Engineer: The target is a YCII-related domain-containing protein from Bacillales: MAYFAAILEMQDESKNLTYRPHHLEYLEQLGKEGKVFAKGPFGDGSGGMVIYIADNVEKAKQLAENDPYVQEGVRKLDLREWKLQLVQA

The starting binder is this antibody Fv: VH: QVQLVQSGAEVKKPGASVKVSCKASGYTFTTYDMNWVRQAPGQGLEWMGEIYPSSGFAYYDEKFQGRVTMTRDTSISTAYMELSRLRSDDTAVYYCARTEYDGYSDFDYWGQGTTVTVSS VL: DIQMTQSPSFLSASVGDRVTITCRASQSISSFLAWYQQKPEKAPKRLIYKADNLDSGVPSRFSGSGSGTEFTLTISSLQPEDFATYYCQQSQYLPFTFGQGTKLEIK

Co-folded model of the target and the binder:
Amino acid sequence: MAYFAAILEMQDESKNLTYRPHHLEYLEQLGKEGKVFAKGPFGDGSGGMVIYIADNVEKAKQLAENDPYVQEGVRKLDLREWKLQLVQA
Amino acid sequence: QVQLVQSGAEVKKPGASVKVSCKASGYTFTTYDMNWVRQAPGQGLEWMGEIYPSSGFAYYDEKFQGRVTMTRDTSISTAYMELSRLRSDDTAVYYCARTEYDGYSDFDYWGQGTTVTVSS
Amino acid sequence: DIQMTQSPSFLSASVGDRVTITCRASQSISSFLAWYQQKPEKAPKRLIYKADNLDSGVPSRFSGSGSGTEFTLTISSLQPEDFATYYCQQSQYLPFTFGQGTKLEIK
Repeated sequence: MAYFAAILEMQDESKNLTYRPHHLEYLEQLGKEGKVFAKGPFGDGSGGMVIYIADNVEKAKQLAENDPYVQEGVRKLDLREWKLQLVQA
Repeated sequence: QVQLVQSGAEVKKPGASVKVSCKASGYTFTTYDMNWVRQAPGQGLEWMGEIYPSSGFAYYDEKFQGRVTMTRDTSISTAYMELSRLRSDDTAVYYCARTEYDGYSDFDYWGQGTTVTVSS
Repeated sequence: DIQMTQSPSFLSASVGDRVTITCRASQSISSFLAWYQQKPEKAPKRLIYKADNLDSGVPSRFSGSGSGTEFTLTISSLQPEDFATYYCQQSQYLPFTFGQGTKLEIK
């Protein structure tokens, strides 16, 4: 079990509204399966990020590339393993 | 406090243009999309389009394509909708309404509305 | 375009009544539906998002349900301030479309 940061940089704004509901449904389903740790848009409007939970990078890549935003060329994917360390408040 | 304050009522002749402004406050302007929705007298609500404030990209409903232009000025947190070649059936209240970027595309805050009257 | 049909178009009811308003989509919109309340001379106000999530500050007498093509807004015990026009709105497909409205009047 590892964490993977998928940065979704805006690539084709003309497609974003069309695929937004499909992207949200995809992440909701994966969240129910315990495969999404967190998600959200960047504050500057340049895109967003999804934190996937997967056994290895190959499985994380399958999850990230199946995102409708990635499949339809709406967003550019930058996927990296993230060695998560939670900071206690 | 999230607040969307629109420009005042307009009276126009057919064939003219109107530009409505929507000044946002109480949030980071570029983290929410801005939508324009109109309501003719005694009628329901009609979505016109959405502008992405970070880039200025706008998506228009096909019914308004070619007559509507949506813009923004991020330095003053203000969105604009301009409708050209006005007809009498463009008489309506025009609302700006925001939605979360990458949200469910429904509208959590609305401006007070701008009445546009198109008459001969 | 997705057609959103509300029923009834008019509803006359008394304070304390339970009221149900239905919204039907011409094809499945999953749960991408919102409900708005609009009072005369005022902007719409969101009540419900994603079919069944109550917006912050909206009284708990309001509830939403449904998915796919059939959705309901329920007011469990009608209050004087609830007399308004109610709209559903879908956001699964472009263009985003609204129902024709349901005007709720005092009996």

Where do they meet?

Analyst: Along the target's helical stretch from E13 to E28, with P41 to G45, Y69 and R75 alongside. All structures and outcomes here are computed, not measured. H: and L: mark the binder's heavy and light chains, unprefixed residues are the target's, and numbering is sequential along each chain. Each design builds on the best so far, the template.

Engineer: What do H:T31S, H:Y101L and H:D102E do together?

Analyst: They are predicted to be helpful, and this becomes the template. In CDR-H3, the longer H:E102 keeps the salt bridges to R20 and R75 and the Y69 contacts, adding a hydrogen bond to N16 and packing against P41. H:L101 retains P41 but loses tyrosine's other contacts. In CDR-H1, H:S31 trades packing against G43 for a hydrogen bond to its backbone. No single substitution can be credited.

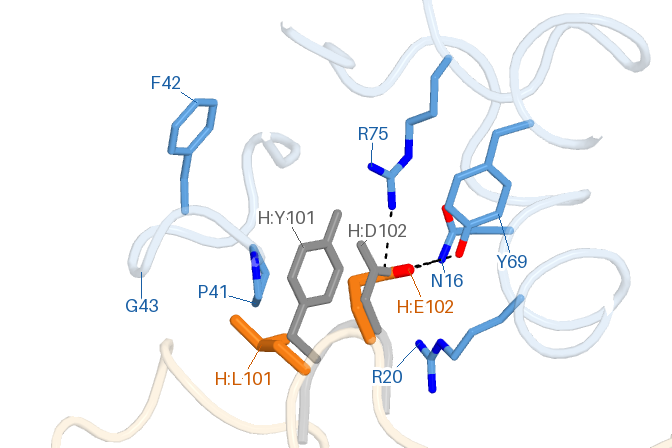
H:D102E and H:Y101L near R20, P41 and R75, with old side chains gray, new ones orange and target residues blue. Only one of the repeated predictions is pictured each time, with dashes for its possible hydrogen bonds; the discussion ignores those that don't recur across predictions.

Engineer: What about H:Y104H, L:F32K and L:K50F?

Analyst: That scores far below the template, with no reliable placement. H:Y104 and L:F32 both covered L24, while L:K50 paired with E28. Losing hydrophobic cover and a charge pair may be responsible.

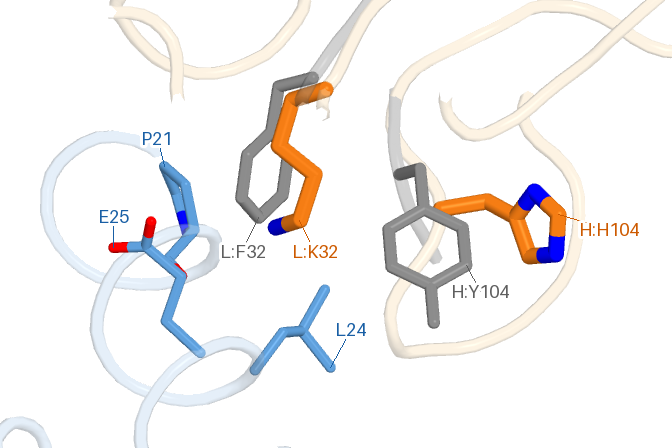
L:F32K and H:Y104H overlaid on the template's pose, near P21, L24 and E25.

Engineer: And H:E102D, H:Y104I and L:F32M?

Analyst: They are predicted to be very harmful, and the binding mode is uncertain. Aspartate already paired with R20 and R75 in the starting design, so suspicion leans toward removing the aromatic rings around L24.

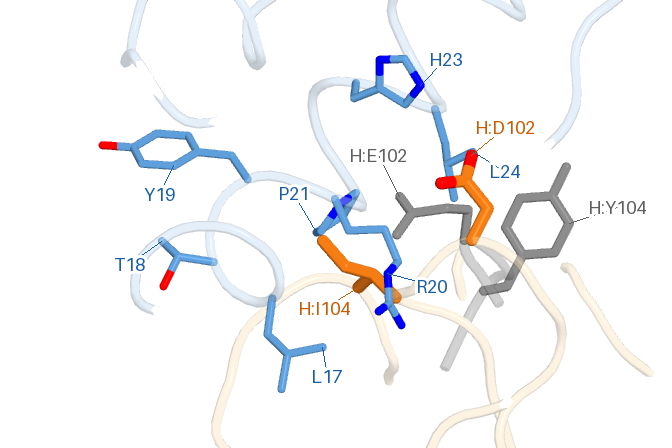
H:E102D and H:Y104I overlaid on the template's pose, near R20, P21 and L24.

Engineer: How does H:F57L fare alone?

Analyst: It scores far below the template. Leucine still touches E13 and S14 from CDR-H2, but nearby H:Y52 loses its hydrogen bond to R20. The flat ring may support this loop better than a branched chain does.

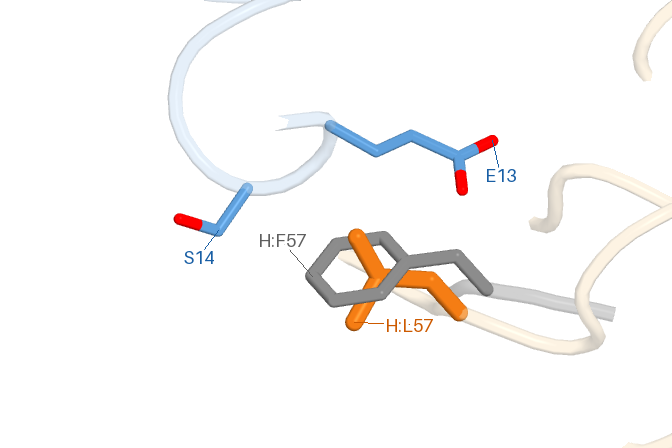
H:F57L beside E13 and S14.

Engineer: What happens with H:Y52H, H:L101K and H:S105Q?

Analyst: The set is predicted to be strongly harmful, and no dependable complex emerges. H:Y52 and H:S105 both hydrogen-bonded to R20, and their replacements have different reach. Lysine also puts a charge where leucine met nonpolar P41. Any of these could contribute.

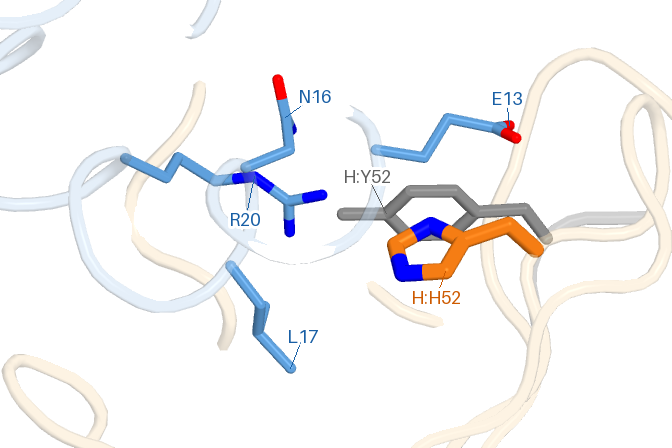
H:Y52H overlaid on the template's pose, near N16 and R20.

Engineer: And H:Y52D, H:S54G and H:S105M?

Analyst: This design scores far below the template. H:D52 gives up tyrosine's bonds to N16 and R20 and sits near E13, probably repelling it. H:M105 replaces a hydrogen bond to R20 with packing, while H:G54, like serine, only grazes the target. The binder shifts, breaking hydrogen bonds to G43 and Y69.

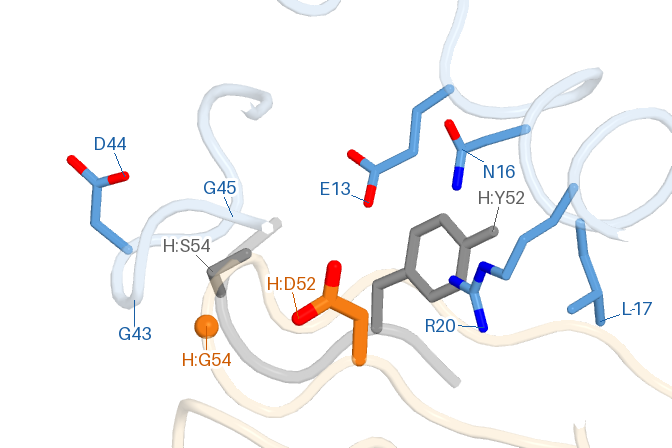
H:Y52D and H:S54G near E13, R20 and D44.

Engineer: What of H:S54T, H:E100D and H:E102P?

Analyst: They are predicted to be very harmful, leaving no trustworthy pose. H:S54 and H:E100 made little or no contact, so proline is the likeliest cause: it removes the carboxylate linking R20 and R75 and constrains the backbone.

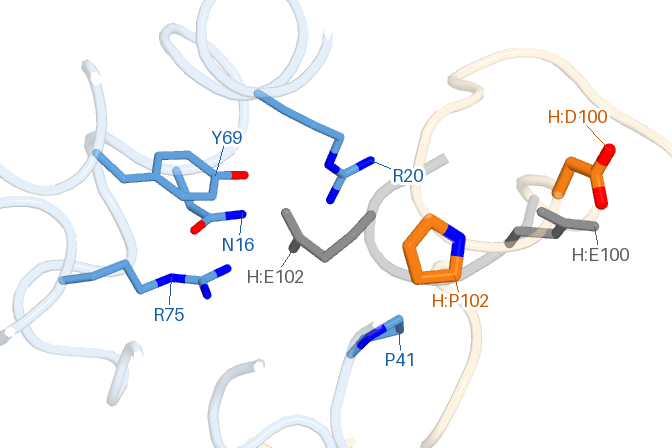
H:E102P and H:E100D overlaid on the template's pose, near R20, Y69 and R75.

Engineer: Suppose the substitutions are H:Y52M, H:E100W and H:L101I?

Analyst: They are predicted to be harmless, scoring about level, so the template stays. H:M52 rests against E13 instead of bonding to N16 and R20, and H:E102 loses Y69. However, H:W100 now joins H:I101 on P41, and H:T30 and H:S54 engage the G43 to G45 loop. Gains and losses appear to cancel.

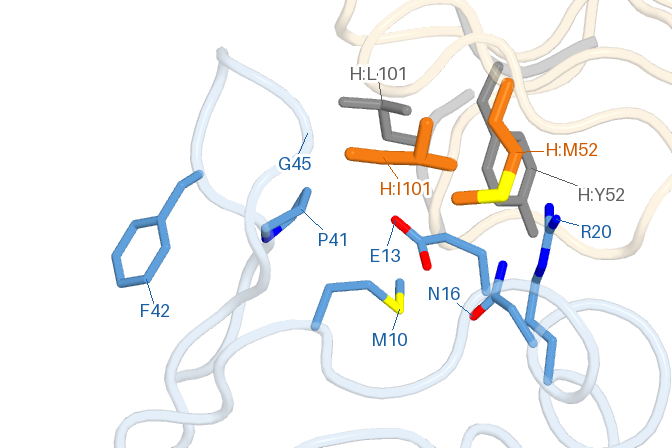
H:Y52M and H:L101I near E13, R20 and P41.

Engineer: How about H:T30L, H:F57R and L:S30Y?

Analyst: The design scores far below the template and cannot be placed with confidence. H:T30 made little contact, but the other substitutions remove the ring against E13 and S14 and the serine bonded to E25. Their shares are unresolved.

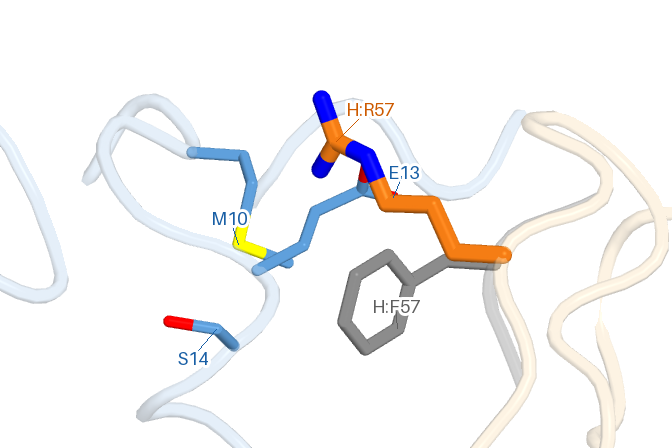
H:F57R overlaid on the template's pose, near E13 and S14.

Engineer: And H:E50M, H:S105W and L:Q92K?

Analyst: Together they are predicted to be strongly harmful. R20 loses its salt bridge to H:E50 and hydrogen bonds from H:S105 and H:Y52. Tryptophan adds packing along the helix and L:K92 pairs with E25, but these apparently cannot replace the arginine's polar partners.

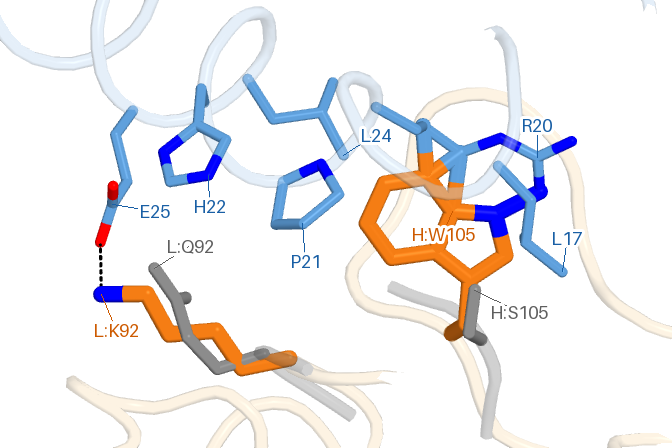
H:S105W and L:Q92K near R20, P21, L24 and E25.

Engineer: What comes of H:Y52W, L:F32Y and L:F96V?

Analyst: They score far below the template, with the pose unresolved. Tryptophan lacks H:Y52's hydroxyl, valine shrinks a side chain that covered L17, and L:Y32 adds a hydroxyl to the ring that met P21, L24 and E25. The cause cannot be isolated.

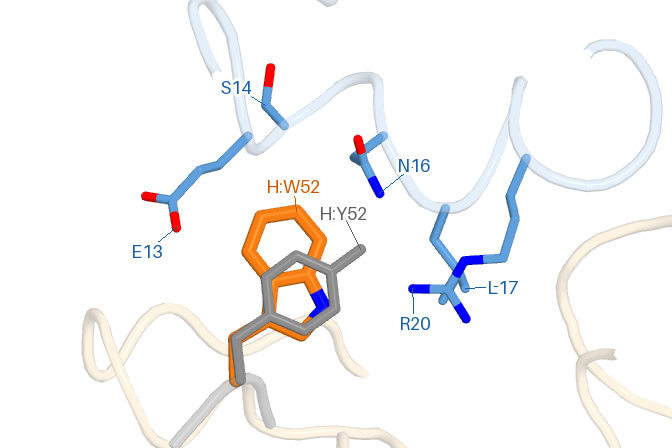
H:Y52W overlaid on the template's pose, near N16, L17 and R20.

Engineer: And H:Y52F by itself?

Analyst: It is predicted to be very harmful. Without the hydroxyl, the bonds to N16 and R20 vanish, the ring merely brushes E13, and H:E102 loses P41 and Y69. The hydroxyl seems important here, although the design with H:M52 managed without it, perhaps through its accompanying substitutions.

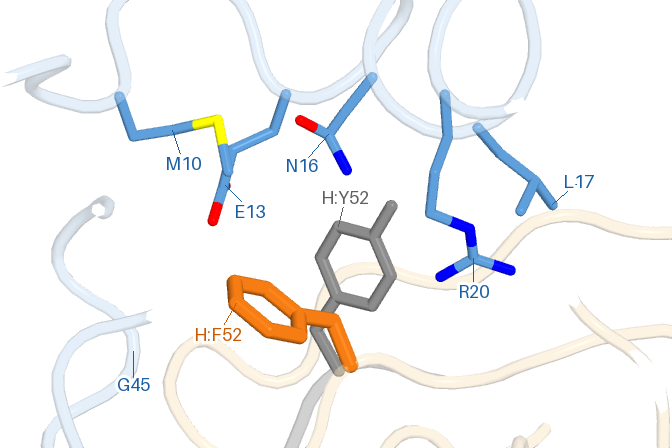
H:Y52F near E13, N16 and R20.

Engineer: What does H:F57R do alone?

Analyst: It scores far below the template. Arginine still lies against E13 and S14 but forms no salt bridge, and H:E102 stops packing against Y69. These small changes hardly explain the drop, though the leucine result also suggests a preference for the ring.

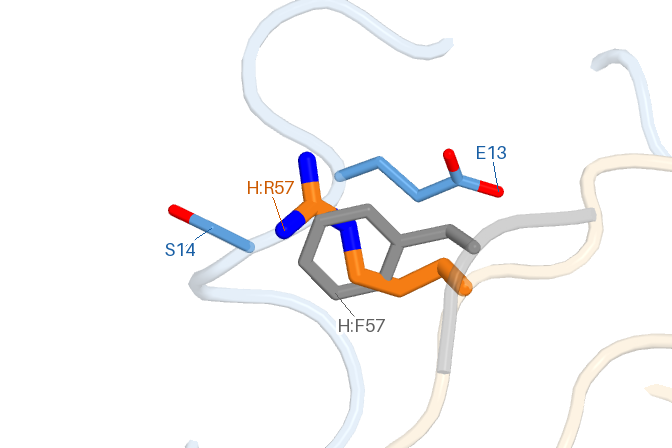
H:F57R beside E13 and S14.

Engineer: And L:Q92M?

Analyst: That is predicted to be helpful and joins the template. Glutamine in CDR-L3 only skimmed P21, H22 and E25. Methionine packs against target H22, as neighboring L:Y93 now does, and H:L101 gains G43. A flexible nonpolar chain plausibly suits the histidine ring better than an amide.

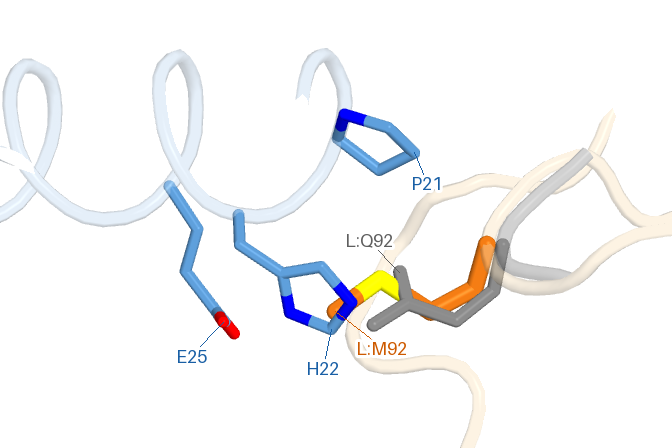
L:Q92M near target P21, H22 and E25.

Engineer: What about H:T30I, H:S54G and H:T99S?

Analyst: This design scores above the template and replaces it. In CDR-H1, H:I30 packs against D44, whereas threonine only grazed G43. H:G54 stays marginal, and H:S99, like its predecessor, has no stable contact. The added packing may explain the gain, but altered loop flexibility could contribute.

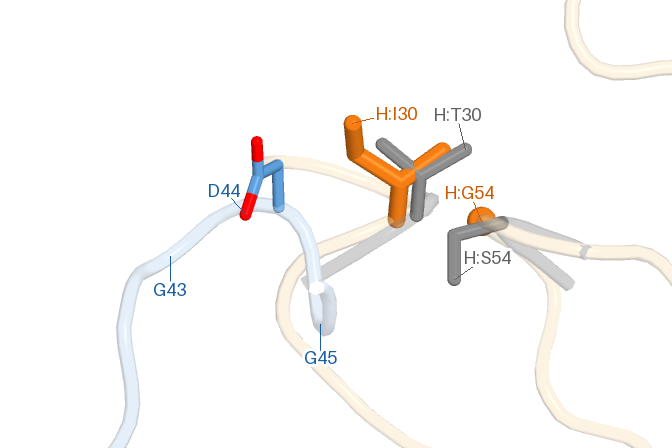
H:T30I and H:S54G beside G43, D44 and G45.

Engineer: How do H:E50W, L:K50H and L:M92L fare?

Analyst: They are predicted to be very harmful, with no credible arrangement of the complex. They remove salt-bridge partners of R20 and E28 and reshape the side chain against target H22. Bulky tryptophan may also crowd L17 and R20.

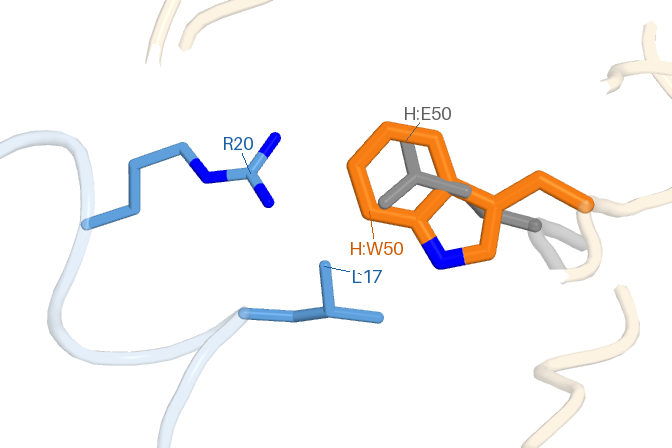
H:E50W near L17 and R20.

Engineer: And H:D33Y, H:G103Y and H:Y104M?

Analyst: The design scores below the template. H:Y33 hydrogen-bonds to R20 and packs against it, but aspartate's salt bridge is gone. R20 also loses its bridge to H:E102 and the backbone bond from H:G103, while H:M104 scarcely reaches L24. Poorer charge pairing is a likely contributor.

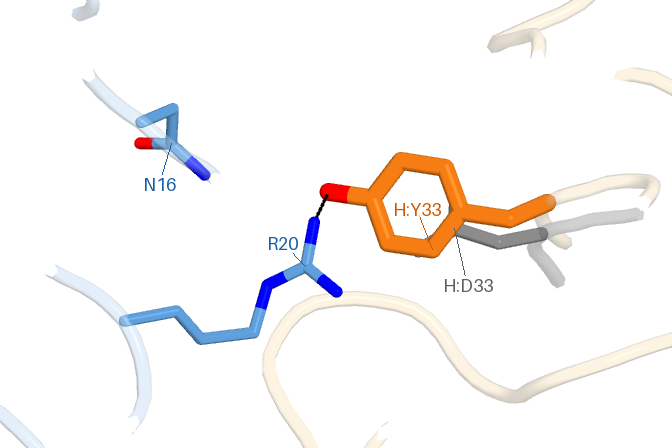
H:D33Y near N16 and R20.

Engineer: Which design is best overall?

Analyst: The one carrying H:T30I, H:T31S, H:S54G, H:T99S, H:Y101L, H:D102E and L:Q92M. It scores far above the start, with a confidently predicted interface: VH: QVQLVQSGAEVKKPGASVKVSCKASGYTFISYDMNWVRQAPGQGLEWMGEIYPGSGFAYYDEKFQGRVTMTRDTSISTAYMELSRLRSDDTAVYYCARSELEGYSDFDYWGQGTTVTVSS VL: DIQMTQSPSFLSASVGDRVTITCRASQSISSFLAWYQQKPEKAPKRLIYKADNLDSGVPSRFSGSGSGTEFTLTISSLQPEDFATYYCQQSMYLPFTFGQGTKLEIK

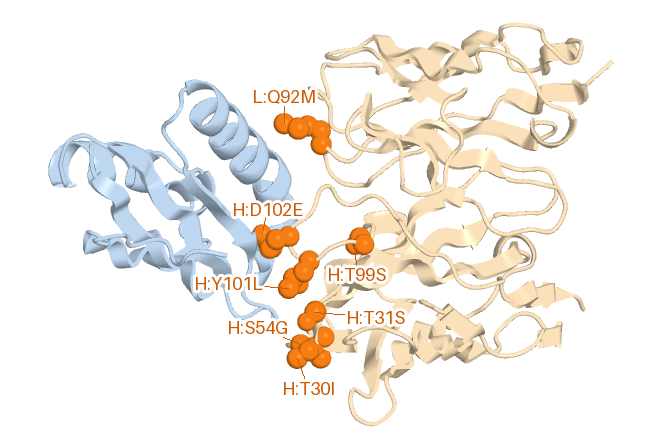
The final complex, with target pale blue, binder pale orange and substituted side chains as orange spheres.

Engineer: So what does this target want from a binder?

Analyst: The predictions favor acidic and polar partners around R20: H:D33, H:E50, H:S105, the H:G103 backbone and H:E102, which also reaches N16, Y69 and R75. Around that center they favor aromatic rings, with H:F57 against E13 and S14, H:Y104 and L:F32 over L24, and L:F96 on L17. Nonpolar side chains suit the edges, most clearly L:M92 against target H22, and tentatively H:L101 on P41 and H:I30 on D44. L:K50 supplies a positive charge for E28.

They disfavor exchanging R20's polar partners for bulk, replacing H:F57 with leucine or arginine, simply deleting H:Y52's hydroxyl, and probably placing an acid beside E13. Preferences drawn from combined substitutions remain the least certain.